Interviewer: The target is a putative bifunctional phosphatase/peptidyl-prolyl cis-trans isomerase from Eubacteriales.
Target sequence: MKRKALFFDIDGTLLVDASKELPKSAAAAITEARRAGHLIFINSGRTRCLMKDVEGKVPVDGYLCGCGTYIEAEGKALLHRKISAKRRMELQRAILACRLDGILEGPKVCTVQVGVSHMEEIEHVKNVVYKNQGLASADWNTEEVDFDKFCVLADENSDAESFLKILAPDMTAIDRGHGLYECVPTGYDKATAMEVILKHYGVAREDSYAFGDSMNDLAMIRYAGNSIIMEKHAKGLEPYATFITKDVEDDGIAWAFEKLHII
Starting nanobody, numbered straight along the chain: QVKLQQSGGGLVQPGGSLRLSCAASESVPNILVVGWYRQAPGNQRELVATIRTSDRTKYADSVKGRFTISRDNAKNTVYLQMNNLEPGDTAVYYCNLAVLYIAGAQFEYWGQGTQVTVSS

A model of the two together, with the target as the first chain:
Amino acid sequence: MKRKALFFDIDGTLLVDASKELPKSAAAAITEARRAGHLIFINSGRTRCLMKDVEGKVPVDGYLCGCGTYIEAEGKALLHRKISAKRRMELQRAILACRLDGILEGPKVCTVQVGVSHMEEIEHVKNVVYKNQGLASADWNTEEVDFDKFCVLADENSDAESFLKILAPDMTAIDRGHGLYECVPTGYDKATAMEVILKHYGVAREDSYAFGDSMNDLAMIRYAGNSIIMEKHAKGLEPYATFITKDVEDDGIAWAFEKLHII
Amino acid sequence: QVKLQQSGGGLVQPGGSLRLSCAASESVPNILVVGWYRQAPGNQRELVATIRTSDRTKYADSVKGRFTISRDNAKNTVYLQMNNLEPGDTAVYYCNLAVLYIAGAQFEYWGQGTQVTVSS
Repeated sequence: MKRKALFFDIDGTLLVDASKELPKSAAAAITEARRAGHLIFINSGRTRCLMKDVEGKVPVDGYLCGCGTYIEAEGKALLHRKISAKRRMELQRAILACRLDGILEGPKVCTVQVGVSHMEEIEHVKNVVYKNQGLASADWNTEEVDFDKFCVLADENSDAESFLKILAPDMTAIDRGHGLYECVPTGYDKATAMEVILKHYGVAREDSYAFGDSMNDLAMIRYAGNSIIMEKHAKGLEPYATFITKDVEDDGIAWAFEKLHII
Repeated sequence: QVKLQQSGGGLVQPGGSLRLSCAASESVPNILVVGWYRQAPGNQRELVATIRTSDRTKYADSVKGRFTISRDNAKNTVYLQMNNLEPGDTAVYYCNLAVLYIAGAQFEYWGQGTQVTVSS
């Protein structure tokens, strides 16, 4: 049997969200696929430290983190795109100077600006969404923070236009809507992460399988040789999908593995 | 999982008023924005109004001054008060809840839709 490489987004694909357990059918299917010699990877916008709440839930061969900025296979880092210390300090100061706020997402910890944010949405994210992640805080004007990517929110008092100019050319801002920007090093996405893994293991693109549900999966879904989307999915993914499976809660992963003869 | 239940639509004469409601099945503390959208037959779904956690609102030009979005956090409910209705407001109205999650992830929840018909 030809070796396959399977790449999964987390929320809405493997799990309803990180607070939920992996469906037993998906766990069994993934375990069987690994025993057959296939490779299983998580491919996420989350940085490595944010994988703690999914570690142990999914038996994987590696983690593709931070939209392709960090790639780990069999416990070894294959790629880690570092932003220079000088550039990180520039970005930290630019966020504050342009009156944005957000979260700096690092390999070991995520960091927030000291004090209470002027944006209620950021306080809710800090106190609810990241409650169990162990946030650090730092003065972004003076303290170097180690991060691979970041997310920032703009409001009517923000100078987002100036900030976006400061990002170019080495950083790309992904407009997530409603003033939210996901900022990653230019040239990195979920598809470039797949390329690194496929090259490393000698697996052809046509033997790659990508599973996703939302527009942040678009690069991965377009690139893969076999593109699987969940029953509830962003409509824009449909032109590139080769298979539509059932939702997470309807055993969609196991059903897809059976129908596609992965096991 | 959050479920959005809509109510309050119906048939109304031009110049009349309706109030749409959108109730969440549970409290959602990580809301980024709540919105009302509408879709007339043969048209794309369009934004009508949004309200943020900060209570900042935005409106489509076509409804400014006539529609008001508001919320009641104790009831996990968002409202759209529609005044001075016109035949052009006839559409199915959908509420949308966008929540912010880890690493910039957003989840969207949609209500089932509420028909609003303004007789011509």
Everything we discuss about structure and binding is computed, and none of it has been measured at the bench. Does the F107P mutant lose affinity for the target?

Designer: Yes, the prediction is a large loss of affinity, so the starting design stays the current lead. F107 sits in CDR3, where its ring packs against the target's D11. P107 gives that up and only grazes S214. The whole binder also shifts in the model, and in CDR1 and CDR2, P29 loses V128 while T53 loses E120 and E121. A likely reason is that proline is smaller than phenylalanine and has no aromatic ring to fill the same space.

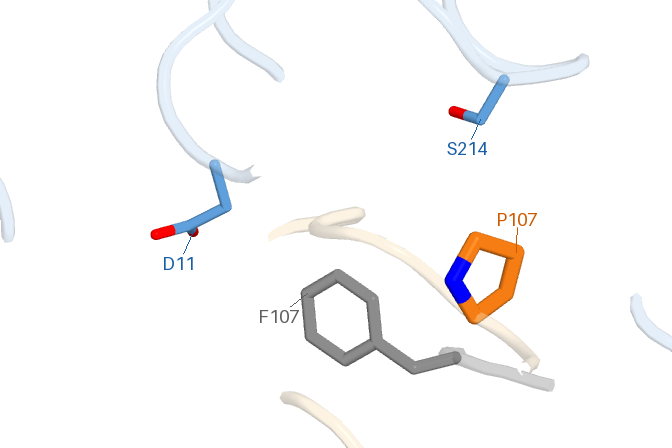
F107P, with the old side chain in gray, the new one in orange and the target's D11 and S214 in blue. Each close-up shows one of several predicted models, with close polar atoms joined by dashes; only those that persist from model to model count as bonds in the text.

Interviewer: Next is L100F, on that same lead. Does binding survive the mutation intact?

Designer: Yes, it is predicted to be about the same, and the current lead is kept. L100 is another CDR3 residue, and it lies against the target's V125 and L180. F100 keeps both neighbors and adds V129, while T53 in CDR2 loses its contact with E120. Both side chains are hydrophobic, which probably suits this greasy patch either way. The extra size buys no predicted gain.

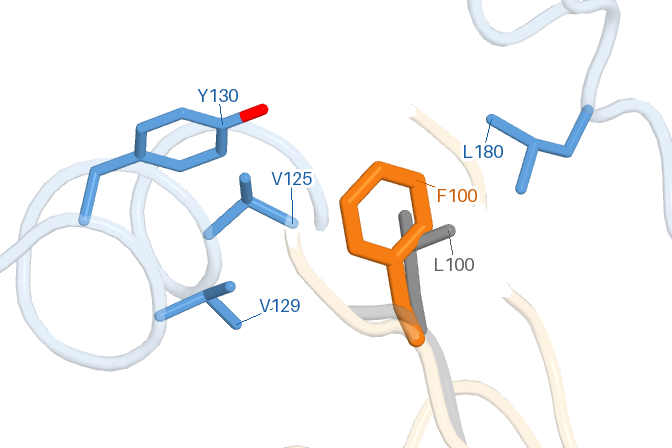
L100F, drawn with the target's V125, V129, Y130 and L180.

Interviewer: How is binding affected by I102H?

Designer: Negatively, according to the model, so the lead doesn't change. I102, also in CDR3, packs on five target residues: R46, L50, V129, Y130 and Q133. H102 keeps only R46. Its neighbor A103 moves from R46 to E105 and C151, and T53 loses E121. Histidine is more polar than isoleucine, so it is probably a poorer match for a pocket lined in part by L50 and V129.

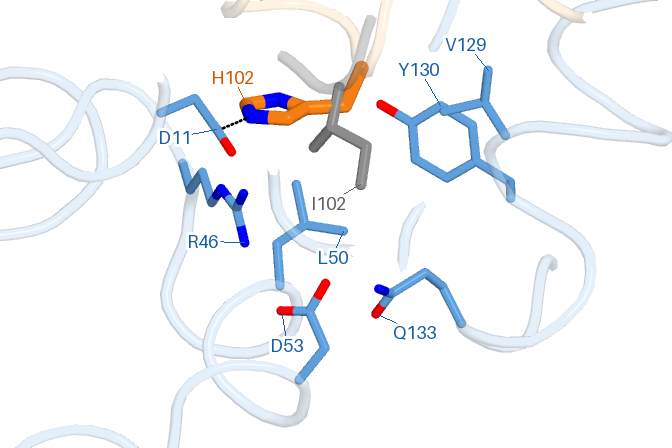
I102H, drawn with the target's D11, R46, L50, D53, V129, Y130 and Q133.

Interviewer: Now a double mutant, L32Y/G104V. Does it lose affinity for the target?

Designer: Yes, it is predicted to bind more weakly, and the current lead stands. In CDR1, L32 packs on the target's E121, L153 and H178. Y32 holds L153, picks up L180, and hydrogen-bonds to the backbone of H178. In CDR3, G104 makes a backbone hydrogen bond to R176; V104 loses it and packs on C151 and L180 instead. Elsewhere, P29 loses both its backbone hydrogen bond to H124 and its packing on V128. The new contacts evidently don't make up for those losses in the prediction, but with two mutations together I can't say which is to blame.

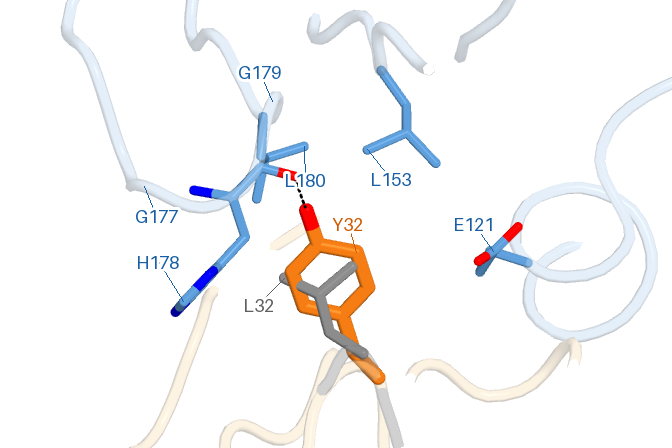
L32Y, drawn with the target's E121, L153, G177, H178, G179 and L180.

Interviewer: Back to position 107, this time with F107L. Does binding survive?

Designer: No, it is expected to weaken, and the lead remains the starting design. F107 packs on the target's D11, whereas L107 loses that contact and has only a glancing one with D17. Leucine is hydrophobic too, so greasiness alone doesn't seem to be enough here. The likelier explanation is that the position needs the size of an aromatic ring.

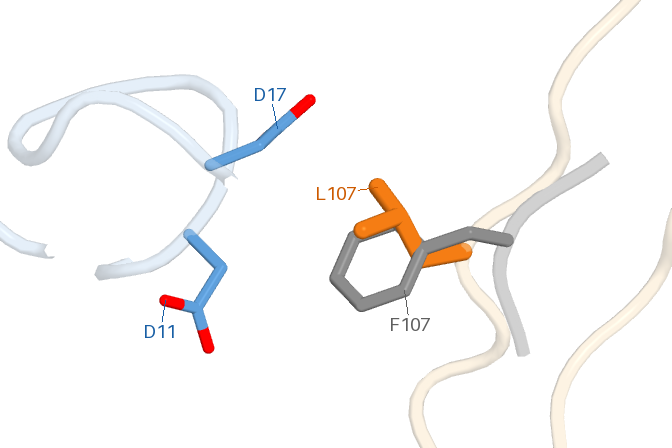
F107L, drawn with the target's D11 and D17.

Interviewer: And N30Y/A103I, how does that pair affect binding?

Designer: Negatively, in the prediction, so the current lead is unchanged. In CDR1, N30 packs on the target's V129. Y30 keeps that, adds V128, and makes a backbone hydrogen bond to H124. In CDR3, A103 packs on R46 and makes a backbone hydrogen bond to Y130. I103 has neither, and sits instead among the target's I103, V125, C151 and L180. T53 also loses E120 and E121. Isoleucine is much bulkier than alanine and may push the loop out of place, though the pair can't be separated.

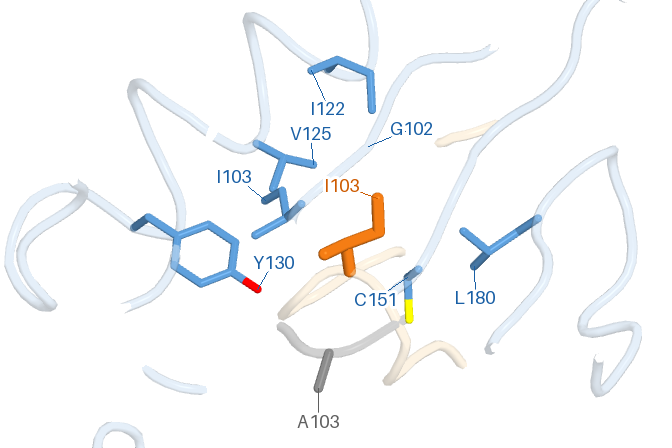
A103I, drawn with the target's G102, I103, I122, V125, Y130, C151 and L180.

Interviewer: Does the T53I/I102L mutant lose affinity?

Designer: No, it is predicted to gain affinity, and it becomes the current lead. T53, in CDR2, packs on the target's E120 and E121; I53 keeps both and reaches H124 as well. L102 holds on to L50, V129, Y130 and Q133, giving up only R46. Leucine is as hydrophobic as the isoleucine it replaces, which would explain why the pocket still accepts it. The gain belongs to the pair, since neither mutation is tested alone.

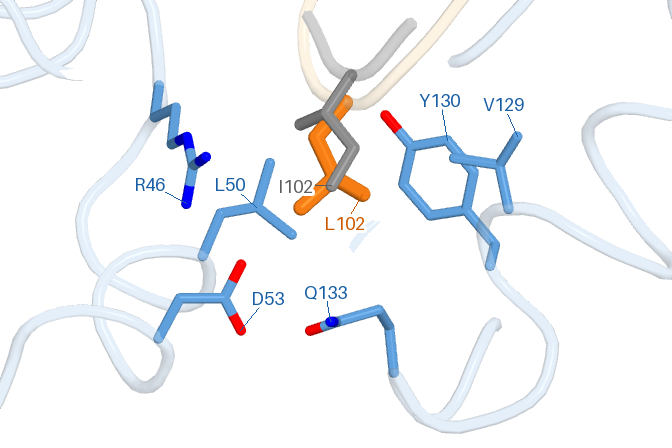
I102L, drawn with the target's R46, L50, D53, V129, Y130 and Q133.

Interviewer: On that new lead, does binding survive S54K/L100Q intact?

Designer: No, it is predicted to weaken greatly, so the I53/L102 design stays in the lead. S54, in CDR2, has only slight contact with the target's E120 and E121, while K54 packs on E120. In CDR3, Q100 keeps L180 but loses V125. R56 trades its packing on E156 for a salt bridge with E121, and the hydrogen bonds that G104 and Q106 make to R176 disappear. A lysine beside glutamates looks sensible on charge, so the drop is more easily linked to a polar glutamine in a greasy spot. That remains a guess, because the two mutations come together.

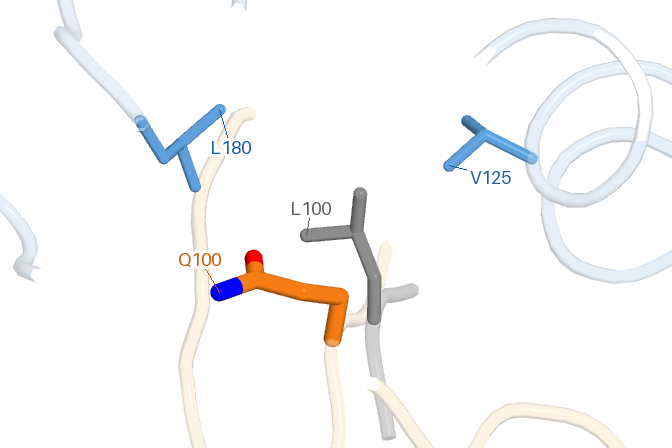
L100Q, drawn with the target's V125 and L180.

Interviewer: How is binding affected by V33I/A105I?

Designer: Negatively, by prediction, and the current lead is kept. V33, in CDR1, packs on the target's H178, and I33 does the same. In CDR3, A105 packs on D11, but I105 barely meets N216. P29 loses V128 and L32 loses H178, while Q1 gains a backbone hydrogen bond to E249. Both mutations add bulk, which may crowd the loops, but the contacts don't show which one matters more.

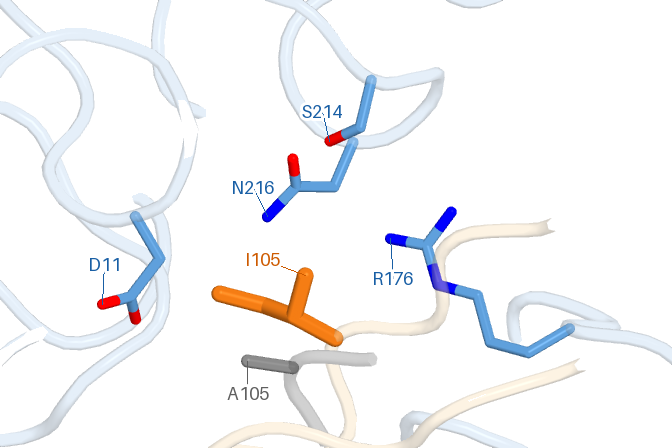
A105I, drawn with the target's D11, R176, S214 and N216.

Interviewer: Does Y101F/A103S lose affinity for the target?

Designer: Yes, the model expects weaker binding, so the lead doesn't move. Both residues are in CDR3. Y101 packs on the target's V129, and F101 has just a slight contact with Y130. S103 keeps R46, adds G45 and a hydrogen bond to E105, but loses the backbone hydrogen bond to Y130 that A103 makes. The binder shifts as a whole, and P29, R56 and L102 each drop a contact. The serine's new hydrogen bond evidently doesn't offset the rest, and the blame can't be split between the two.

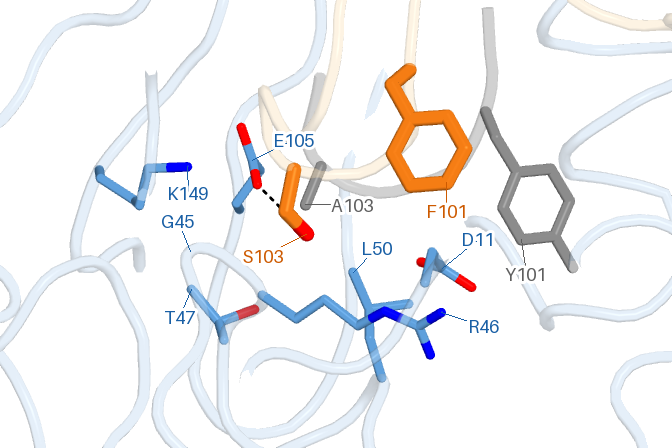
A103S and Y101F, drawn with the target's D11, G45, R46, T47, L50, E105 and K149.

Interviewer: Does binding survive I53Y/L100I?

Designer: Yes, and it is predicted to improve, so this mutant is the new current lead. In CDR2, I53 packs on the target's E120, E121 and H124, while Y53 is seen here packing on H124 alone. I100 keeps the contacts of L100, with V125 and L180. Around them, I31 gains a backbone hydrogen bond to H124 and L102 regains R46, but P29 loses V128, L32 loses H178 and G104 loses its bond to R176. That tally is mixed and doesn't really explain the gain. An aromatic tyrosine beside a histidine is a plausible contributor, but the credit is shared.

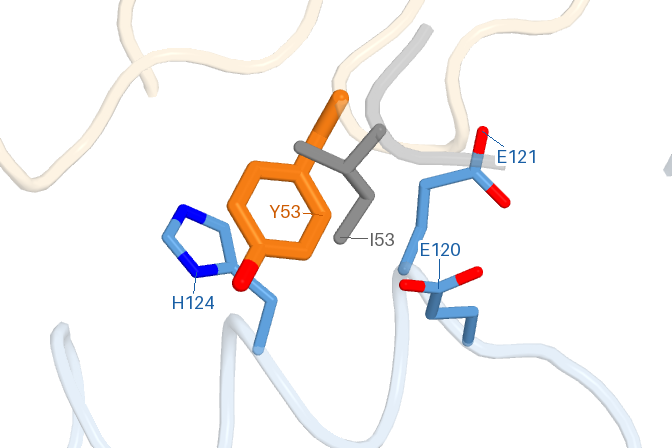
I53Y, drawn with the target's E120, E121 and H124.

Interviewer: How does V33A, on its own, affect binding?

Designer: Positively, in the prediction, and it takes over as the current lead. V33 packs on the target's H178, and the smaller A33 still does. Next to it in CDR1, L32 now packs on H178 and L180, and in CDR2, R52 gains a hydrogen bond to the backbone of A154. The one loss is F107's contact with K232. The smaller side chain may leave its neighbors room to settle closer. As a single mutation, V33A gets the credit for this step.

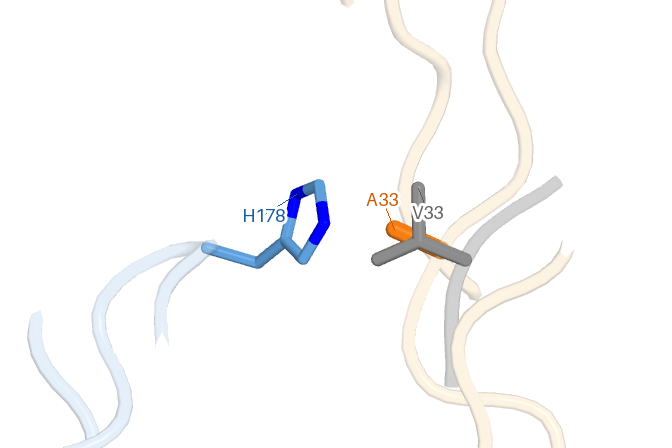
V33A, drawn with the target's H178.

Interviewer: Does the Y53Q mutant lose affinity?

Designer: Yes, it is predicted to bind less well, so the A33 design stays in front. In this lead, Y53 packs on the target's E120, E121 and H124 and hydrogen-bonds to H124. Q53 keeps all the packing but loses that hydrogen bond. N30 picks up V129, L32 picks up L153, and S54 swaps its packing on E121 for a backbone hydrogen bond to it. Glutamine is polar but has no ring, so the position probably benefits from tyrosine's aromatic side chain as well as its hydrogen bond.

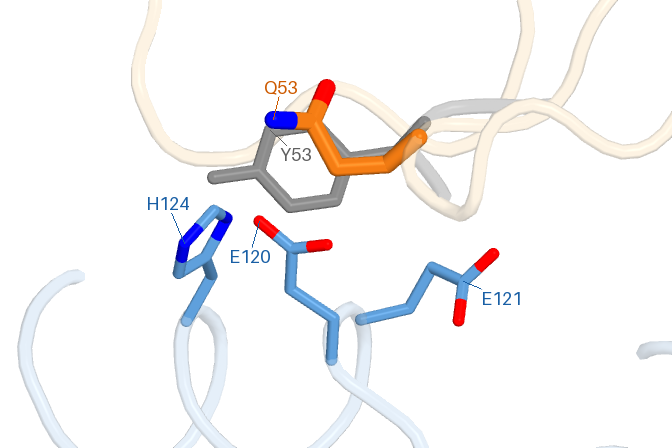
Y53Q, drawn with the target's E120, E121 and H124.

Interviewer: Does binding survive L32G/I100L?

Designer: No, a large loss is predicted, and the current lead stays put. L32 packs on the target's H178 and L180, while G32 has no lasting contact with the target at all. In CDR3, I100 packs on V125 and L180, and L100 only skims them and V129. Y53 also loses its hydrogen bond to H124, and R56 its packing on E156. Glycine has no side chain to pack with, which probably accounts for much of the damage, especially as leucine at 100 is tolerated in earlier leads. Still, the two are not tested apart.

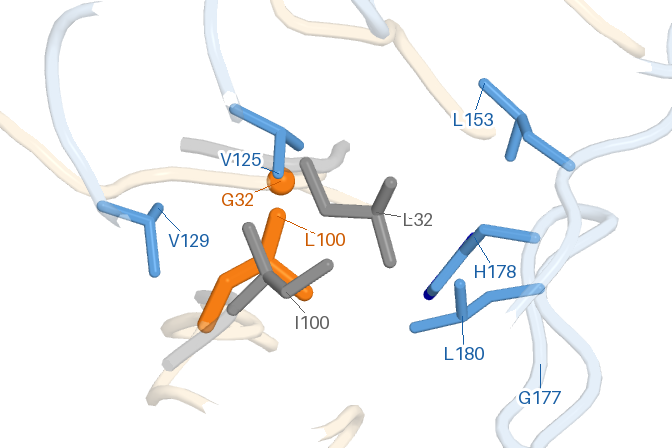
I100L and L32G, drawn with the target's V125, V129, L153, G177, H178 and L180.

Interviewer: How is binding affected by P29E/L102K?

Designer: It isn't, really: the prediction is about the same, and the lead is kept. In CDR1, E29 makes the same backbone hydrogen bond to the target's H124 as P29 does. In CDR3, K102 still packs on R46, V129 and Y130, adds L50, forms a salt bridge with D53 and hydrogen-bonds to Q133. It also puts a positive charge close to R46, which is positive too. That repulsion may cancel what the salt bridge offers.

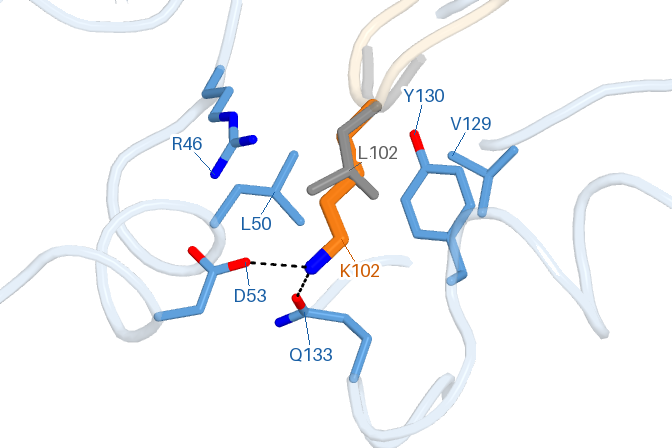
L102K, drawn with the target's R46, L50, D53, V129, Y130 and Q133.

Interviewer: So which design is the best overall?

Designer: The V33A mutant, which differs from the start by V33A/T53Y/L100I/I102L. It is predicted to bind far better than the starting design.
Best design: QVKLQQSGGGLVQPGGSLRLSCAASESVPNILAVGWYRQAPGNQRELVATIRYSDRTKYADSVKGRFTISRDNAKNTVYLQMNNLEPGDTAVYYCNLAVIYLAGAQFEYWGQGTQVTVSS

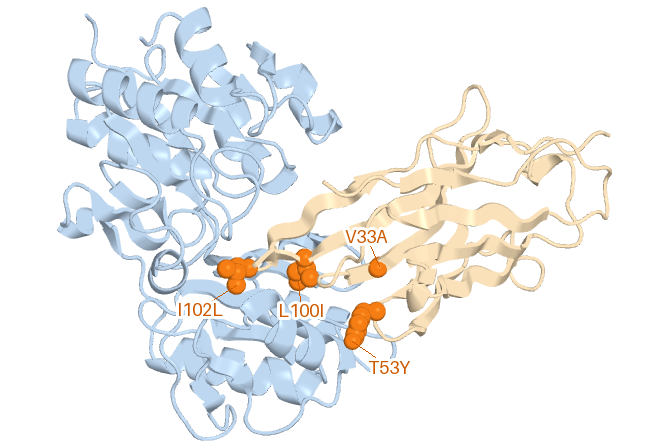
The whole complex, with the target in pale blue, the binder in pale orange and the side chains that differ from the start as orange spheres.

Interviewer: What does this target want from a binder?

Designer: The predictions favor hydrophobic side chains at two CDR3 positions. Position 100 faces V125 and L180, and leucine, isoleucine and phenylalanine all appear in designs that hold up, while the glutamine came with a large loss in a pair. Position 102 faces V129, Y130 and Q133. Leucine or isoleucine suits it, histidine alone does not, and lysine is tolerated where it can pair with D53.

Position 107 favors phenylalanine, since proline and leucine each weaken predicted binding on their own. Position 53 favors tyrosine, next to H124, over glutamine. At 33, facing H178, small alanine beats valine. Leucine at 32 looks worth keeping, though its replacements were only tried in pairs.

R56 is never mutated, but its positive charge sits well against D155 and E156 in the final model. What to avoid, more tentatively, is changing the small residues at 103, 104 and 105: every mutation there came in a pair that was predicted to weaken binding.